Substitutions in an antibody Fv against ornithine cyclodeaminase

The target is ornithine cyclodeaminase, or possibly one domain of it: MKRHATAHWSGNLADGTGSLTTQSGALSDHAYSFKARFEDESGTSGTNPEELLAAAHAGCFTMQLSHLLAENGTPATDLDTKCIVSVEPKDGGGFEITRSALTLTAVVEGIEQDDFDAIADKAKNGCPMSVALGAIDITLGTQLQ

The starting Fv, numbered sequentially along each chain, is: VH: QVQLQESGPGLVAPSQSLSITCTVSGFSLTGSLLNWVRQPPGKGLEWLGMIWDEEIISYNSALKSRLSISKDNSKSQVFLKMNSLHTDDTARYYCARLGSKGRIYWGQGTTLTVSS VL: DIVLTQSPASLSASVGETVTITCRASGNIDDDLAWYQQKQGKSPQLLVYYADELLDGVPSRFSGSGSGTQYSLKINSLQPDDFGSYYCQHKDLFSITFGGGTKLEIK

A model of the two together, with the target as the first chain:
Amino acid sequence: MKRHATAHWSGNLADGTGSLTTQSGALSDHAYSFKARFEDESGTSGTNPEELLAAAHAGCFTMQLSHLLAENGTPATDLDTKCIVSVEPKDGGGFEITRSALTLTAVVEGIEQDDFDAIADKAKNGCPMSVALGAIDITLGTQLQ
Amino acid sequence: QVQLQESGPGLVAPSQSLSITCTVSGFSLTGSLLNWVRQPPGKGLEWLGMIWDEEIISYNSALKSRLSISKDNSKSQVFLKMNSLHTDDTARYYCARLGSKGRIYWGQGTTLTVSS
Amino acid sequence: DIVLTQSPASLSASVGETVTITCRASGNIDDDLAWYQQKQGKSPQLLVYYADELLDGVPSRFSGSGSGTQYSLKINSLQPDDFGSYYCQHKDLFSITFGGGTKLEIK
Repeated sequence: MKRHATAHWSGNLADGTGSLTTQSGALSDHAYSFKARFEDESGTSGTNPEELLAAAHAGCFTMQLSHLLAENGTPATDLDTKCIVSVEPKDGGGFEITRSALTLTAVVEGIEQDDFDAIADKAKNGCPMSVALGAIDITLGTQLQ
Repeated sequence: QVQLQESGPGLVAPSQSLSITCTVSGFSLTGSLLNWVRQPPGKGLEWLGMIWDEEIISYNSALKSRLSISKDNSKSQVFLKMNSLHTDDTARYYCARLGSKGRIYWGQGTTLTVSS
Repeated sequence: DIVLTQSPASLSASVGETVTITCRASGNIDDDLAWYQQKQGKSPQLLVYYADELLDGVPSRFSGSGSGTQYSLKINSLQPDDFGSYYCQHKDLFSITFGGGTKLEIK
């Protein structure tokens, strides 16, 4: 199975503008820029690669966790995942993604806390995005309601 | 060994301009985030600005009208200029490289005194 | 621009006491907060990053906590070497903000 996305860019890095298009149309000529990525701390003036990675990791983890909870005989009623992706300067110059921090709030009937913790950790370590991000720090905080 | 060394005039009269040079070694200046920070005697740290490349420069908004940061990658040097000096600009001036996880690699700093 | 309001500005305490220093951000900073210690005549040294991650080699009596706009540094069982100035620091990739500092003095 293959999925694709395209980027278009016009101008220099600092003052240029770009657009992103995904195969599904979830993004369609959607704007991004250096200023929106690095100079707008609110993060609301356009999209950026970091929030797209955060969405991908949160989605991947949540689907994996849902599957594992169902296999355990305790399917989830509700799973809410937030992911924060950090970009840092590299010690050798340039930038790197250093951390993907997952926070989960879950409603799962009939599961014991120890079983839930083990299954959530398995999902964190086993989801394809976590495996692809194996070179960075991945953390998981959980709240079982 | 990562090293940053500031050099400046030491003493400058009010209304004149400051020029400080930061010479770096042990890492490539190209692609590095270089910052200027100052600290008045007995007071806190104040970030002045940063440069990543000649097109990507950021300044403290309160001081922006008086500041200019530039660099020369071939000489491994970063430059700070500040115009219209007054006595409140007396401080120790640091250049600093930003690293990962909140780490900052500090120079030793150079003292500027603004006095007649 | 994010502004960090640090309190108290100064603090006197005895060896063996526990102290807490606070840092309030003007907006949500998603745990992107560091704590620095500065001893007189020296450059600042990193203690804590990402709000609660202790840098290797820093004594475990130091701890950071908080989220959103409210953060704190706690120092348990103060030692003589802990006296000096403390700063909270937030960074975006191309800007840095420091708190006003807390001077911790021996009572």

All structures and outcomes here are computational predictions, and none has been tested by experiment.

The first mutant changes VH tryptophan 52 to phenylalanine, VH glycine 99 to glutamine, VH serine 100 to tyrosine and VL leucine 93 to tyrosine. The starting design, our parent sequence, cannot be placed reliably on the target, so these residues have no known partners. The mutant scores below it. Its own placement is also uncertain, leaving no contacts to explain the drop.

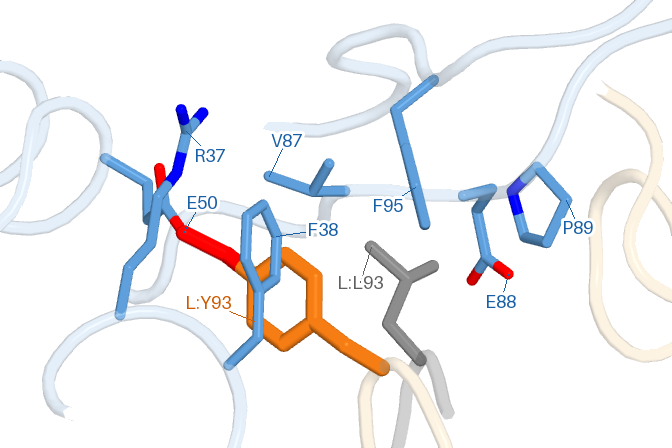
VL leucine 93 to tyrosine near target Phe38, Pro89 and Phe95, with the old side chain gray, the new one orange and target residues blue. The close-ups each come from a single predicted structure, whose polar contacts are dashed; the text counts only contacts that most of the models share.

Next come VH isoleucine 56 to valine in CDR-H2 and VL phenylalanine 94 to glutamine in CDR-L3, again without known partners. The pair is expected to reduce affinity. Both substitutions remove nonpolar surface, but with no trustworthy pose, that is only a possible cause.

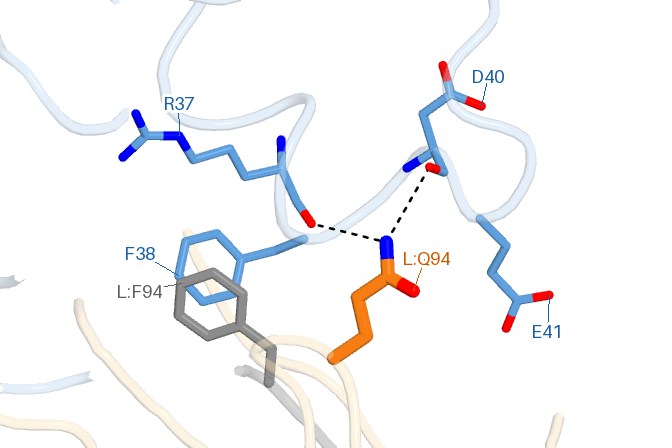
VL phenylalanine 94 to glutamine near target Arg37, Phe38 and Glu41, with the old binder overlaid on the new pose.

Another mutant pairs VH leucine 98 to isoleucine, in CDR-H3, with VL leucine 93 to phenylalanine. It ranks lower than the parent sequence. Both positions stay hydrophobic while changing shape, and the binding mode remains unresolved.

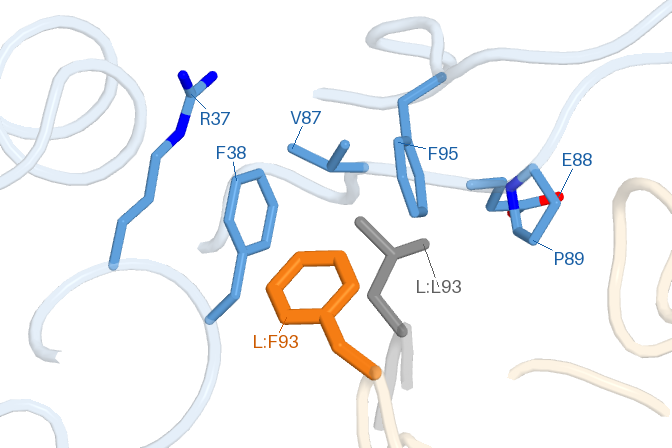
VL leucine 93 to phenylalanine near target Phe38, Val87 and Phe95.

VH isoleucine 56 to proline is then tried with VL leucine 93 to valine, stiffening one loop and shortening a side chain in another. This is expected to hurt. Once more, the model offers no dependable contacts to say why.

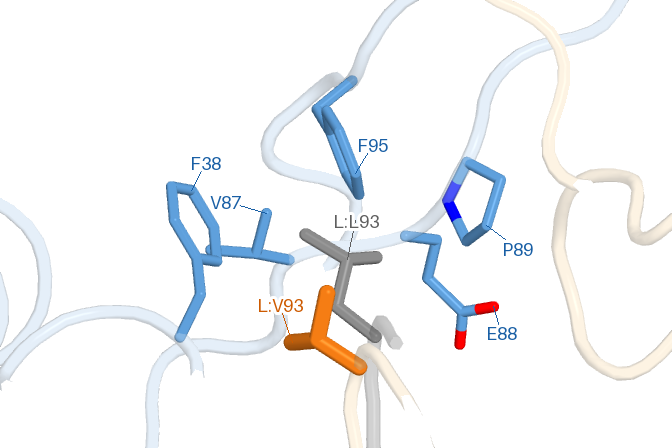
VL leucine 93 to valine near target Phe38, Pro89 and Phe95.

In CDR-H1 and CDR-L1, VH serine 32 to lysine adds a positive charge and VL aspartate 30 to glutamate lengthens a negative side chain. The prediction is weaker binding, with no settled pose to interpret. The parent sequence is still the starting design.

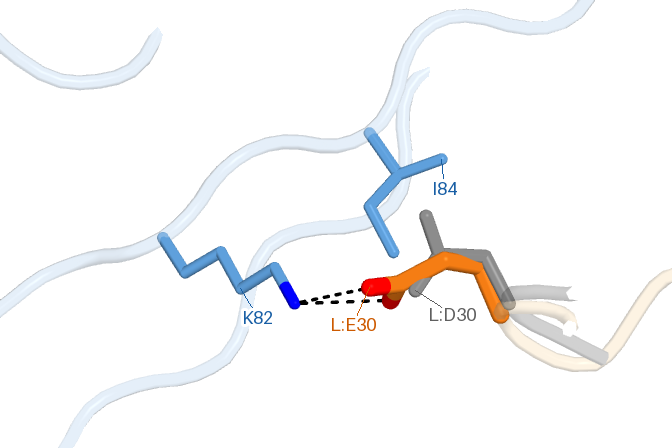
VL aspartate 30 to glutamate near target Lys82 and Ile84.

The next mutant carries VH lysine 101 to arginine and VL aspartate 92 to asparagine, one in each CDR3. It is predicted to strengthen binding and becomes the parent sequence. A credible pose now appears. VH Arg101 makes a backbone hydrogen bond with target Glu88 and a salt bridge with target Asp137, while VL Asn92 rests against target Glu41 and hydrogen bonds to it. An aspartate would probably repel that glutamate, whereas an amide can donate a hydrogen bond, though the two substitutions are not tested separately.

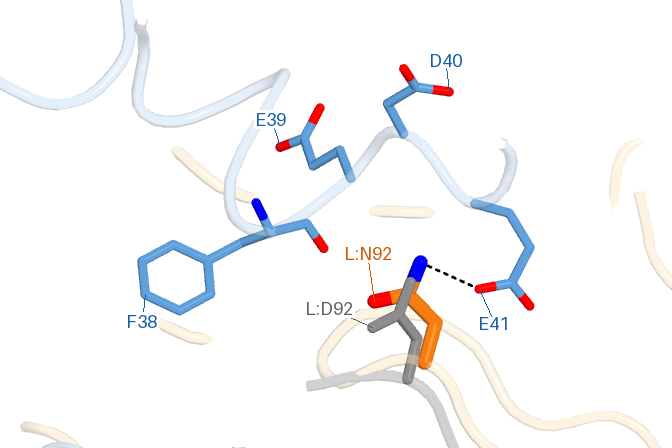
VL aspartate 92 to asparagine near target Phe38, Asp40 and Glu41.

Now VH leucine 33 to phenylalanine joins VH tryptophan 52 to tyrosine. VH Leu33 lies against target Pro89 and Phe95, and VH Trp52 against target Leu13, Phe34 and Phe95. The mutant scores above the parent sequence and replaces it. VH Phe33 keeps the leucine's partners, VH Tyr52 sits on target Gly94 and Phe95, and VH Arg97 loses a salt bridge to target Asp91. The two rings may fit the nonpolar patch better together, but the contacts alone do not account for the gain.

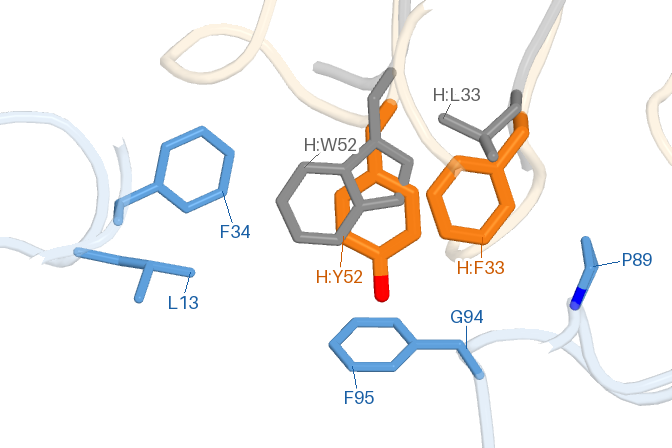
VH tryptophan 52 to tyrosine and VH leucine 33 to phenylalanine near target Leu13, Phe34, Pro89, Gly94 and Phe95.

The following mutant has VL tyrosine 50 to alanine and VL phenylalanine 94 to lysine. VL Tyr50, in CDR-L2, hydrogen bonds to target Glu88 and leans on target Arg99, while VL Phe94 touches target Phe34 and Phe38. This one ranks far lower, and the pose is no longer reliable. Alanine probably leaves a gap, and a charged lysine seems a poor neighbor for phenylalanines. Either could be responsible.

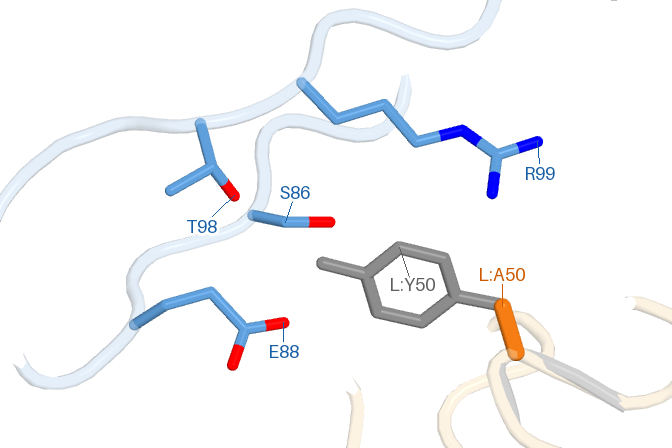
VL tyrosine 50 to alanine near target Glu88 and Arg99, overlaid on the earlier pose.

VH tyrosine 52 to glutamate and VH leucine 98 to arginine alter residues that cover target Gly94 and Phe95, and target Pro89, respectively. Together they are expected to reduce affinity sharply. The model loses its defined binding mode, plausibly because both charges would have to shed water against a nonpolar surface.

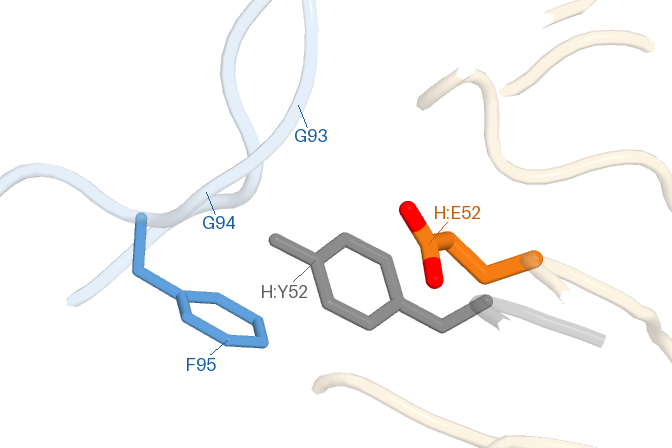
VH tyrosine 52 to glutamate near target Gly93, Gly94 and Phe95.

A broader mutant combines VH glycine 99 to isoleucine, VL tyrosine 50 to phenylalanine, VL lysine 91 to tyrosine and VL leucine 93 to arginine. VH Gly99 grazes target Glu88 and Pro89, VL Tyr50 contacts target Glu88 and Arg99, and VL Lys91 forms a salt bridge with that same glutamate. VL Leu93 nestles among target Phe38, Val87, Glu88, Pro89 and Phe95. The mutant scores far below the parent sequence and cannot be placed with confidence. Arginine in the leucine's largely hydrophobic site is a natural suspect, although the other substitutions may contribute.

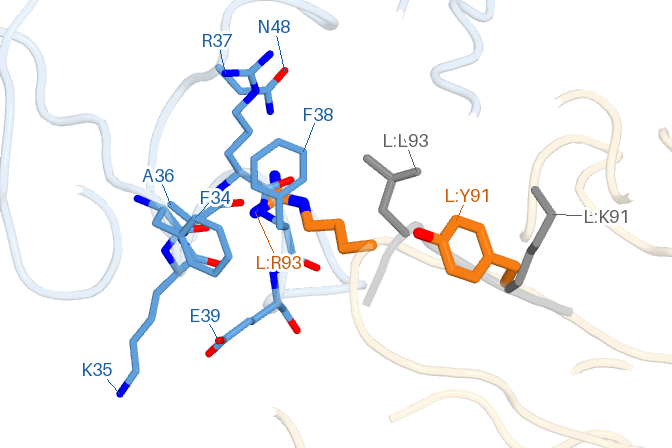
VL leucine 93 to arginine and VL lysine 91 to tyrosine near target Phe34, Arg37, Phe38 and Glu39, overlaid on the earlier pose.

Next are VH threonine 30 to leucine and VH leucine 98 to proline. The threonine only brushes target Gly93, while VH Leu98 sits against target Pro89. These substitutions are predicted to weaken binding. VH Leu30 finds no stable partner, and VH Pro98 hardly reaches target Pro89. VH Gly31 loses its backbone hydrogen bond to target Gly94, VH Phe33 leaves target Pro89, and VH Tyr52 moves from target Gly94 to Phe34. VH Ile56 gains contact with target Ala14, and VH Arg97 a hydrogen bond to the target Lys90 backbone, but these apparently cannot offset the loosened grip.

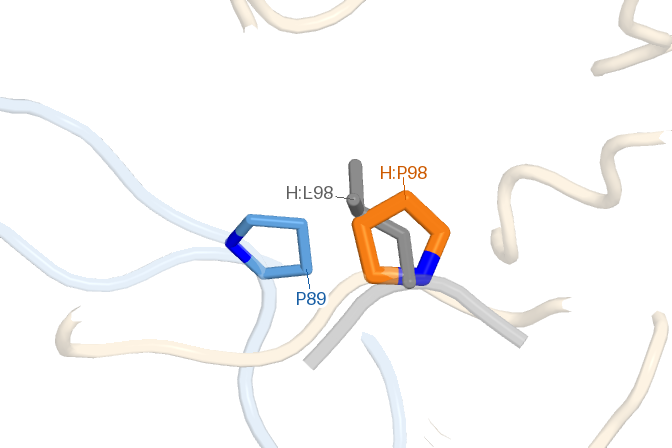
VH leucine 98 to proline beside target Pro89.

Then VH glycine 99 to leucine is paired with VL aspartate 30 to asparagine. The glycine lightly touches target Glu88 and Pro89, and the aspartate has a salt bridge to target Lys82 and rests on target Ile84. The mutant is expected to enhance affinity and becomes the parent sequence. VH Leu99 skims target Glu88, Pro89 and Asp91, while VL Asn30 keeps target Ile84 but gives up the salt bridge. That bridge seems dispensable, yet the contacts do not explain the improvement.

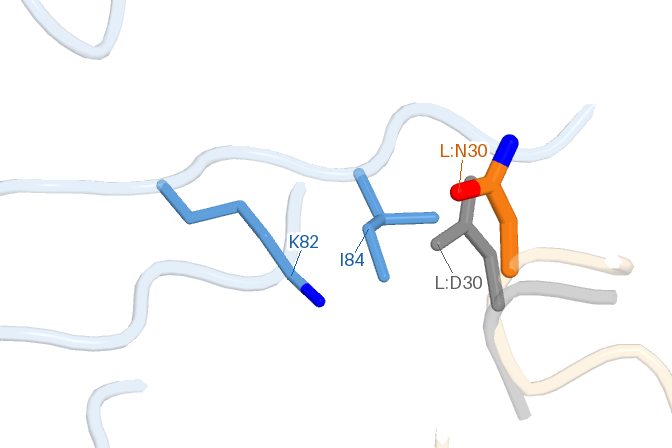
VL aspartate 30 to asparagine near target Lys82 and Ile84.

Another mutant brings together VH leucine 34 to methionine, VL tyrosine 50 to phenylalanine, VL lysine 91 to arginine and VL phenylalanine 94 to isoleucine. VH Leu34 has no lasting target contact. VL Tyr50 hydrogen bonds to target Glu88 and lies against it and Arg99, VL Lys91 pairs with target Glu88, and VL Phe94 meets target Phe34 and Phe38. The mutant ranks higher and is carried forward.

VL Phe50 keeps the packing without the hydrogen bond, so this substitution is unlikely to have caused the earlier large drop by itself. VL Ile94 holds both target phenylalanines and adds target Glu39, perhaps a better fit. Neither VH Met34 nor VL Arg91 steadily touches the target, while VH Phe33 loses target Gly94 and VH Tyr52 loses target Phe95. No single substitution can take the credit.

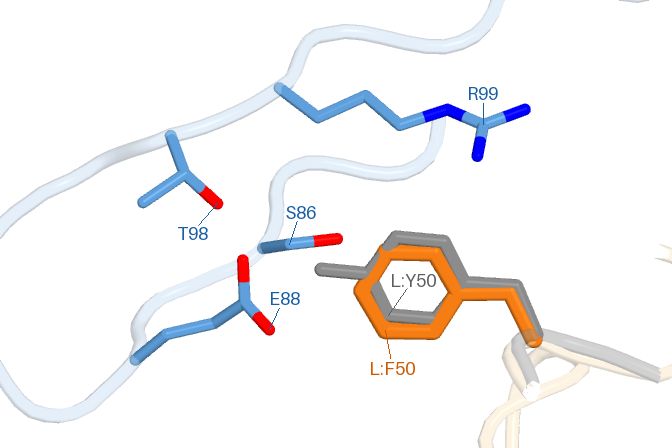
VL tyrosine 50 to phenylalanine near target Ser86, Glu88 and Arg99.

The next substitutions are VH glutamate 55 to aspartate, VH arginine 103 to isoleucine, VL phenylalanine 50 to leucine and VL asparagine 92 to glutamine. VH Glu55 lies along target Asn12, Leu13 and Ala14, hydrogen bonding to the backbone of the latter two, and VH Arg103 forms a salt bridge with target Asp91. VL Phe50 covers target Glu88 and Arg99, while VL Asn92 hydrogen bonds to target Glu41 and the target Phe38 backbone. Predicted binding is much weaker, and no reliable pose remains. Changing side-chain length may misalign the hydrogen bonds, and a charge and a ring are lost too, so the cause cannot be isolated.

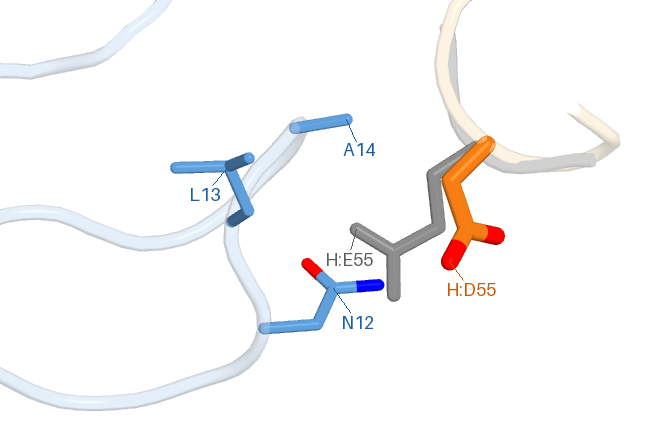
VH glutamate 55 to aspartate near target Asn12, Leu13 and Ala14, overlaid on the earlier pose.

The best design overall is therefore the parent sequence, which scores far above the start and has a confidently predicted interface. It carries VH Phe33, Met34, Tyr52, Leu99 and Arg101, and VL Asn30, Phe50, Arg91, Asn92 and Ile94: VH: QVQLQESGPGLVAPSQSLSITCTVSGFSLTGSFMNWVRQPPGKGLEWLGMIYDEEIISYNSALKSRLSISKDNSKSQVFLKMNSLHTDDTARYYCARLLSRGRIYWGQGTTLTVSS VL: DIVLTQSPASLSASVGETVTITCRASGNINDDLAWYQQKQGKSPQLLVYFADELLDGVPSRFSGSGSGTQYSLKINSLQPDDFGSYYCQHRNLISITFGGGTKLEIK

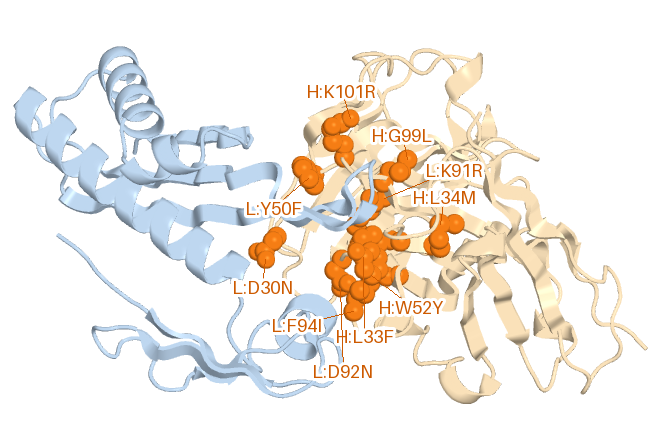
The whole final complex, with the target pale blue, the binder pale orange and side chains that differ from the start as orange spheres.

For this target, the predictions favor a hydrophobic center over target Phe34, Phe38, Pro89, Gly94 and Phe95. That means leucine at VL 93 and VH 98, rings at VH 33 and VH 52, and nonpolar residues such as isoleucine at VL 94 and VH 56. An aromatic ring at VL 50 suits target Glu88 and Arg99, apparently without needing a hydroxyl.

Around the center, they favor well-placed polar groups: VL Asn92 and His90 at target Glu41, VH Glu55 at the target Leu13 and Ala14 backbone, VH Arg103 at target Asp91, and VL Glu53 at target Arg99. VH Gly31 and Arg101 add backbone hydrogen bonds to target Gly94 and Glu88. Since substitutions were always tested in groups, the cautions are inferences: avoid charges in the hydrophobic center, proline at VH 98, loss of the ring at VL 50, and changes of length at VH 55 or VL 92.